Side-chain recognition between a minibinder and a bacterial RES domain

A tyrosine on a target loop, next to a leucine at the end of a helix, gave this site its most distinctive feature: a broad ring that a binder could lean against. The target was a bacterial RES domain-containing protein, and the binder was a 66-residue helical miniprotein. None of these binders was made or assayed, so all structures and outcomes are predictions.

Target sequence: MRVYRISKAVHVATALSGQGAALYAGRWKSRGVRLAYMAGSAALAMLELLVHVDKEDAPTGLRLLSYELPDDAVQPLHALPPGWSALPYSPAVQAVGDRWIASGRSLALRVPSAVARHESNVLVNPGHARFAEIALVADETLTLDARLFA

Starting binder: MRRLSSRIRRFFSRDPEPAFRLARNDAYLEGAYDIPTPAEMLRALEEDPEYAAEFERMMDEYLRRR

Predicted structure:
Amino acid sequence: MRVYRISKAVHVATALSGQGAALYAGRWKSRGVRLAYMAGSAALAMLELLVHVDKEDAPTGLRLLSYELPDDAVQPLHALPPGWSALPYSPAVQAVGDRWIASGRSLALRVPSAVARHESNVLVNPGHARFAEIALVADETLTLDARLFA
Amino acid sequence: MRRLSSRIRRFFSRDPEPAFRLARNDAYLEGAYDIPTPAEMLRALEEDPEYAAEFERMMDEYLRRR
């Protein structure tokens, strides 16, 4: 399975560490939990960036990172809590990711995107025994069209 | 209960200083894809002084790297 992440050059070596995510509670996990978030497509990675960054400063120095995961290392989310896409984030939805991390059941969990409902993000457990099976297969300069920040 | 520093309040303001805007974008790019809203963050930091202290250290490190 091919998955995508946008990063800056200085963060490429630590992109999958989950340390930045641990500082915040998220949709799929509580604060203090390390996860690496990946998008199921390059276009989704760009949409996720666009809804989260401050548009007054169009980011520069972006890299599009492409990773390959073994297909059998990715588990789909089987039970989607009602109201999972709402804001503020739901404790019930956060518990889904927390339990998944604690269980060590899979290297990755495929979850729906709140930004593009028919697309998936892929959560990665950086502490999983199969973490070393993730391969960085491309690292490309990414230039976003300036009209995306108008 | 300690009050939040003015620096934390400015970091999450509607119109932050350029250095704080860049730091917020870099936090997302470092891996915090699903960051709570500024209002939720300020509430969480106000309720937890240890979290606020951790966040101050992160801001110091982040601003220094630039």
């Amino acid at each position: 399975m091919r998955v995508y992440r946008i990063s800056k050059a200085v963060h490429v070596a630590t992109a999958l560490s989950g340390q930045g995510a641990a500082l915040y509670a998220g949709r799929w996990k509580s604060r203090g939990v390390r996860l690496a978030y990946m998008a199921g497509s390059a276009a989704l990675a760009m949409l996720e960036l666009l809804v989260h960054v401050d548009k007054e400063d169009a980011p520069t120095g972006l890299r599009l990172l492409s990773y390959e995961l073994p297909d059998d290392a990715v588990q789909p989310l089987h039970a989607l809590p009602p109201g999972w896409s709402a804001l503020p984030y739901s404790p019930a939805v956060q518990a889904v990711g927390d339990r998944w991390i604690a269980s060590g059941r899979s290297l990755a969990l495929r979850v729906p995107s709140a930004v593009a409902r028919h697309e998936s993000n892929v959560l990665v457990n950086p502490g999983h025994a199969r973490f070393a099976e993730i391969a960085l297969v491309a690292d490309e300069t990414l230039t976003l069209d300036a009209r995306l920040f108008a | 209960m300690r009050r939040l520093s003015s620096r934390i309040r400015r970091f999450f303001s509607r119109d932050p200083e350029p250095a704080f805007r860049l730091a917020r974008n870099d936090a997302y790019l470092e891996g915090a894809y699903d960051i709570p809203t500024p209002a939720e963050m300020l509430r969480a930091l106000e309720e937890d002084p240890e979290y606020a202290a951790e966040f101050e250290r992160m801001m110091d490190e982040y601003l220094r790297r630039r």

At the outset, the binder's third and fourth helices lay around that ring, target Tyr24, while its second helix ran past target His52, Asp54 and Asp57. Each step was made on the working design, the best so far, and compared with it.

The first step, E30T with Y33E, was expected to hurt. Binder Glu30, ending the second helix, had rested on target His11, while Tyr33 in the following loop had met target Tyr37. The variant could not be placed reliably. Replacing a ring with an acid may have cost useful packing.

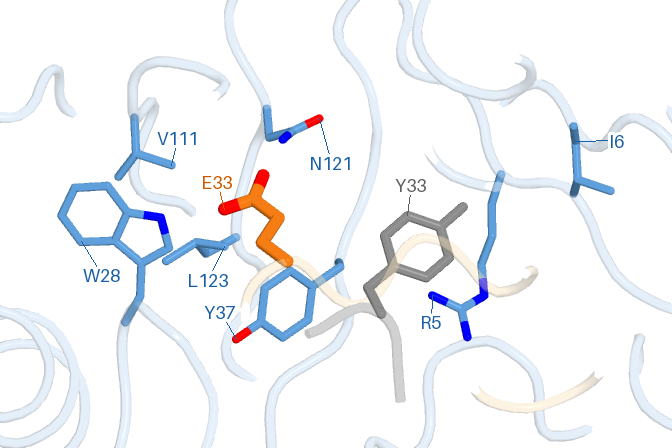
Y33E overlaid on the earlier pose near target Tyr37 and Asn121, with the old side chain gray, the new one orange and target residues blue. Each close-up shows one of several predicted models, with close polar atoms joined by dashes; the discussion ignores those that don't recur across predictions.

Y28F with Y62N was predicted to be tolerated, leaving the working design unchanged. In the second helix, Phe28 still lay against target Leu49 and His52 but lacked the hydrogen bond to the Glu48 backbone, suggesting that the ring mattered more than the hydroxyl. Binder position 62 made no lasting contact in either form.

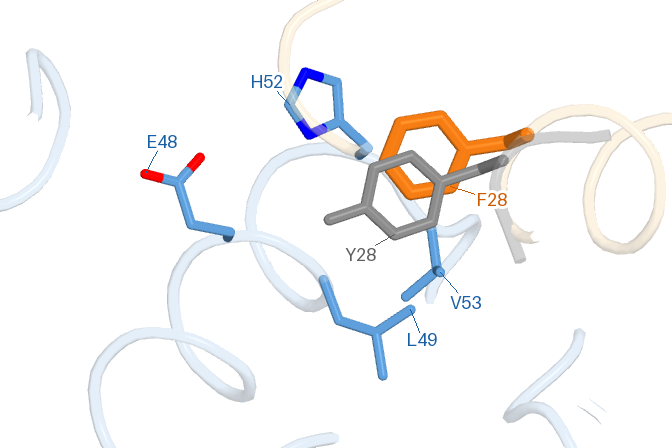
Y28F beside target Glu48, Leu49, His52 and Val53.

D26F with D48Q was favored by the calculation and carried forward. The binder's aspartates had formed salt bridges with target Lys8 and Arg31, respectively. Phe26 found no steady partner, while Gln48, in a loop, settled on target Leu23. The binder also shifted, bringing its Arg24 to the target's His52 backbone and its Ala27 onto Tyr24. This new seating may have outweighed the lost charge pairs.

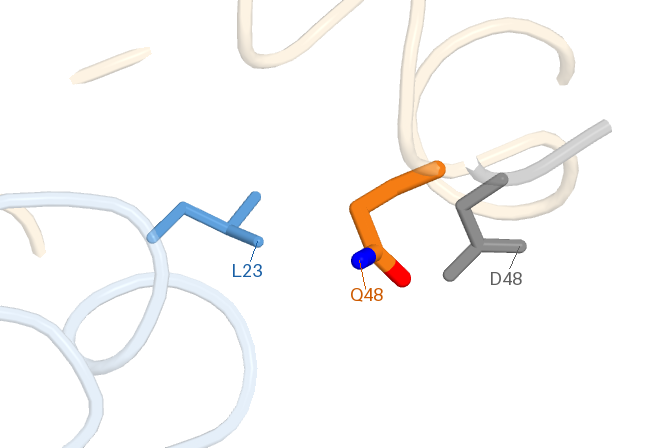
D48Q near target Leu23, with the old binder overlaid on the new pose.

E40N with R66N was predicted to be severely damaging. Glu40, in the third helix, had leaned on target Tyr24, and the terminal Arg66 had paired with target Asp57. No dependable complex emerged, and either loss could have been responsible.

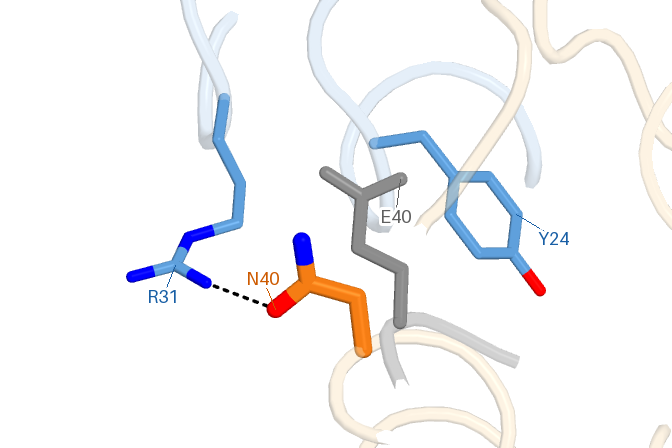
E40N near target Tyr24 and Arg31.

The loop swaps Y33W and D34G together outperformed the working design in silico and were kept. Trp33 lay against target Tyr37 and Glu48, without the tyrosine's hydrogen bonds to Glu48 and Asn121. Gly34 gave up a hydrogen bond to target Tyr89. The broad indole may have fitted better beside a flexible glycine, though this step could not separate their effects.

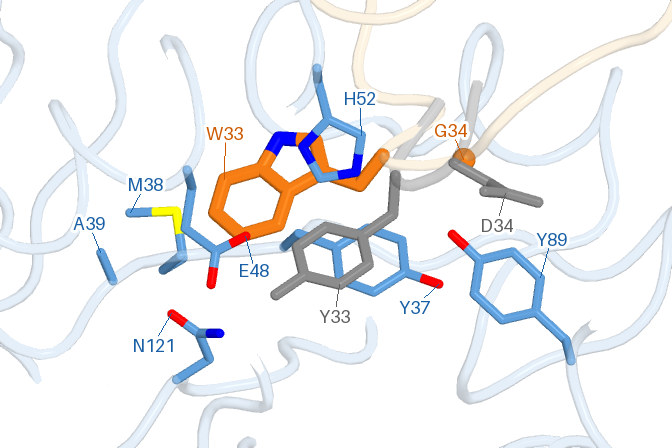
Y33W and D34G among target Tyr37, Glu48, His52 and Tyr89.

The calculation strongly disfavored R21P with R65K. From the second helix, Arg21 had formed salt bridges with target Asp54, Glu56 and Asp57. Proline, which is uncharged and can disturb helices, only rested on Asp54. In the fourth helix, Lys65 lost the arginine's hydrogen bond to target Thr60.

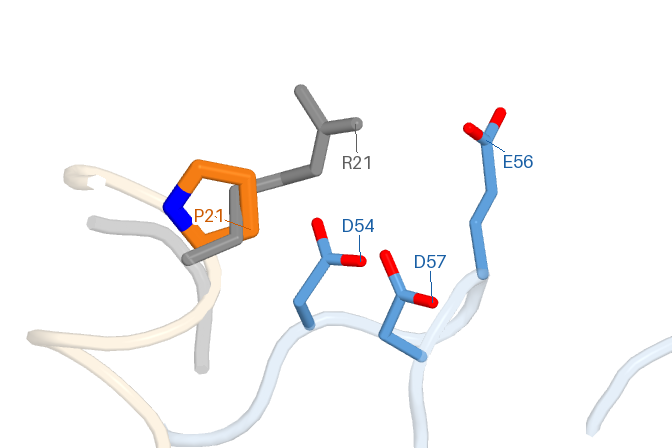
R21P facing target Asp54, Glu56 and Asp57.

Y28Q with W33L was expected to hurt badly. Binder Tyr28 had spanned target Glu48, Leu49, His52 and Val53, whereas glutamine reached only His52. Leu33 kept target Tyr37 but lost Glu48. Removing both rings probably left too little surface to cover this region.

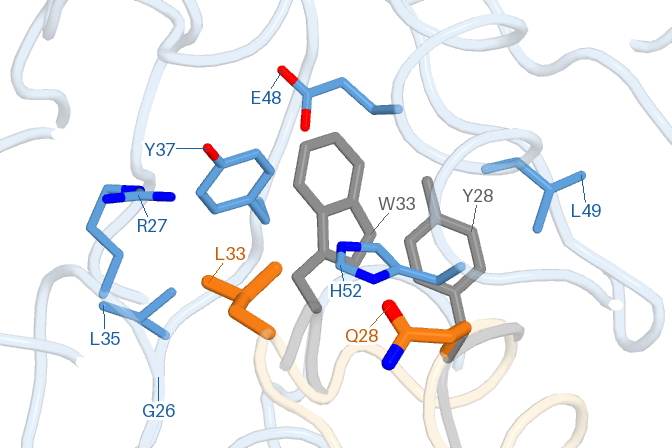
Y28Q and W33L near target Tyr37, Glu48, Leu49 and His52.

W33V, made alone, underperformed in silico. Valine touched target Lys29 and Tyr37 but no longer Glu48. This isolated a contribution from the binder's tryptophan, plausibly its reach from Tyr37 across to Glu48.

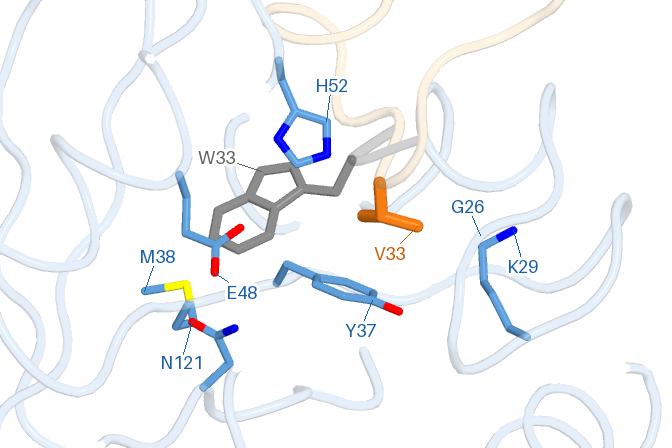
W33V near target Lys29, Tyr37 and Glu48.

P36R with R43E was predicted to be highly damaging. The binder's loop residue Pro36 had sat on target Tyr24, and Arg43, in the third helix, had lain against target Arg31. Proline often stacks well on aromatic rings, but the variant's placement was too uncertain to show what had failed.

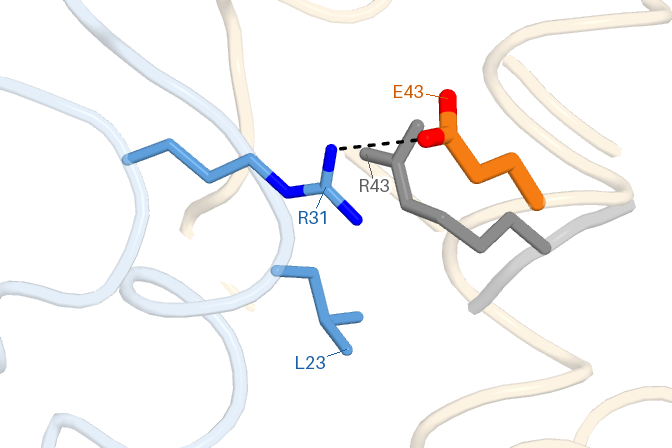
R43E near target Leu23 and Arg31.

W33Y with E47Y underperformed by a wide margin in silico. One swap removed the indole from target Tyr37 and Glu48, and the other added bulk at a third-helix position with no steady contact. The variant had no trustworthy pose. Since earlier designs had accommodated Tyr33, the old contacts did not explain so large a setback.

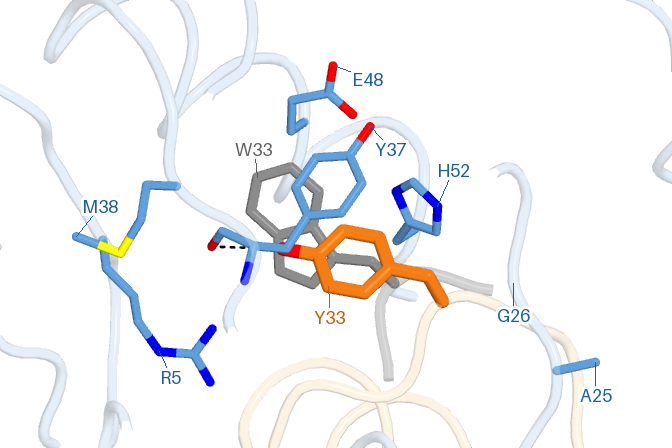
W33Y near target Tyr37, Glu48 and His52.

The single swap M58E was predicted to be advantageous and joined the working design. In the fourth helix, methionine had only grazed target Lys8, whereas glutamate formed a salt bridge with it, the likely source of the gain. Binder Arg24 also acquired a salt bridge to target Asp54 and a hydrogen bond to the Val53 backbone.

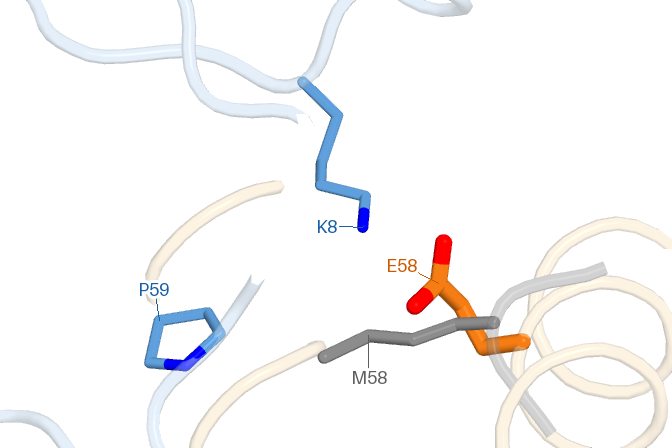
M58E beside target Lys8 and Pro59.

Y28Q with E58W was disfavored by the calculation. Gln28 hydrogen-bonded to target His52 but lost the tyrosine's hold on Leu49, and Trp58 lay along target Lys8 without pairing its charge. The new contacts apparently did not repay those losses.

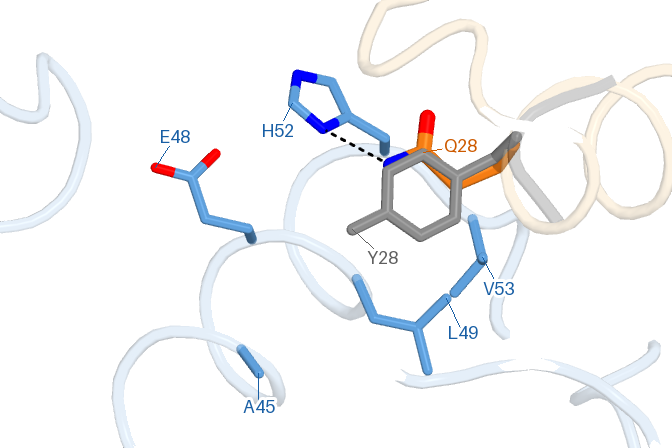
Y28Q beside target Leu49, His52 and Val53.

N25G with Y51N was expected to hurt greatly. Asn25, in the second helix, had hydrogen-bonded to the backbone of target Asp54 and Asp57, and glycine had no side chain to do so. Tyr51, in the fourth helix, had covered target Leu23 and Tyr24 and hydrogen-bonded to the latter, while the shorter asparagine scarcely reached Leu23. Binder Arg24 lost its grip on Asp54 as well.

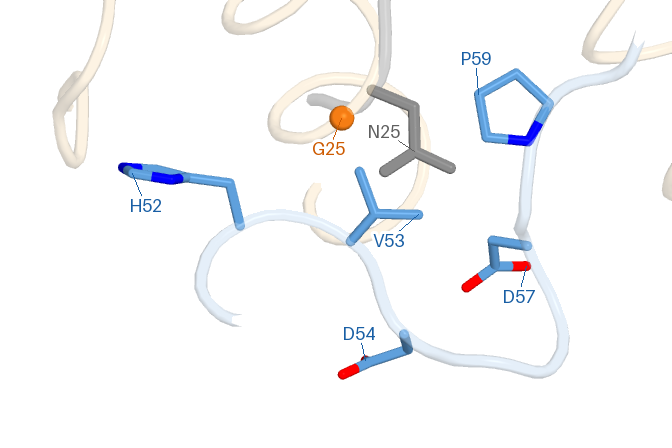
N25G near target Val53, Asp54 and Asp57.

The calculation heavily disfavored R24E with A44L, and gave no reliable arrangement for the complex. The first swap put an acid where binder Arg24 had paired with target Asp54 and bonded to the backbone of His52 and Val53. The second enlarged Ala44, which had nestled from the third helix against target Leu23 and Tyr24. Repulsion and crowding were both plausible causes.

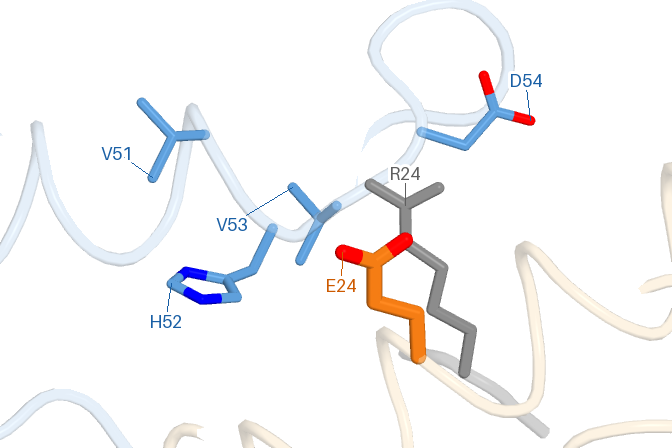
R24E near target His52, Val53 and Asp54.

R43E on its own was predicted to be damaging. Glutamate turned a like-charge encounter with target Arg31 into a salt bridge, but lost the arginine's packing there and its hydrogen bond to the Leu23 backbone. Those contacts seem to have been worth more than matching the charge.

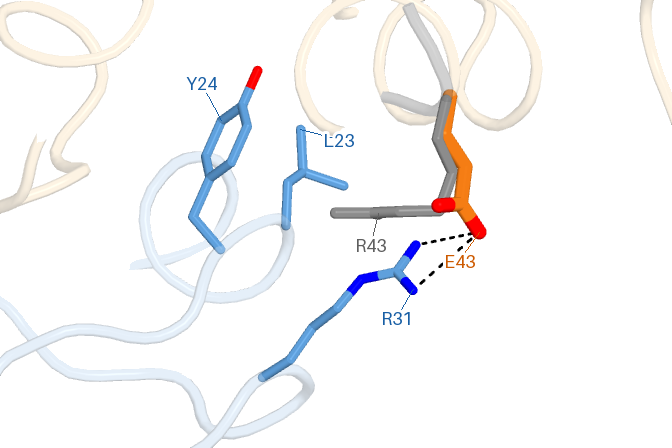
R43E beside target Leu23, Tyr24 and Arg31.

E30T with Q48S was expected to help, and both swaps were retained. Thr30 stayed against target His11 without the glutamate's hydrogen bond, and Ser48 only brushed target Leu23, where glutamine had packed. These contacts did not explain the gain. The result did suggest that Y33E had been the liability in the first step, although the surrounding design had since changed.

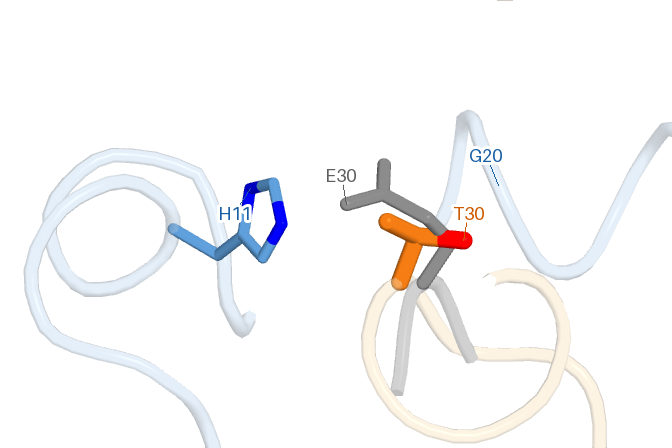
E30T near target His11 and Gly20.

This last design was the best overall and far outperformed the start in silico, with a confidently predicted interface. It carried D26F, E30T, Y33W, D34G, D48S (by way of glutamine) and M58E.

Final binder: MRRLSSRIRRFFSRDPEPAFRLARNFAYLTGAWGIPTPAEMLRALEESPEYAAEFEREMDEYLRRR

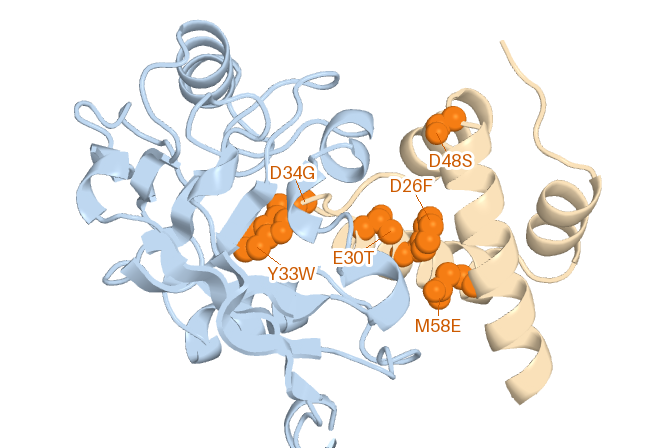
The final complex, with the target pale blue, the binder pale orange and side chains that differ from the start as orange spheres.

Taken together, the predictions favored a binder with arginines at 21 and 24 facing the target's acidic loop around Asp54, and Asn25 bonding to that loop's backbone. They favored an aromatic ring at 28 against target Leu49 and His52, tryptophan at 33 across Tyr37 and Glu48 with glycine beside it, and glutamate at 58 opposite Lys8. Around target Leu23 and Tyr24, the preferred binder kept Pro36, Glu40, Arg43, a small Ala44 and an aromatic Tyr51. Single swaps supported the choices at 33, 43 and 58, while the rest were inferred from pairs. The calculations argued against non-aromatic residues at 28 or 33, proline or glycine on the second helix's contact face, an acid facing Asp54, and reversing the charge at 43 merely to gain a salt bridge.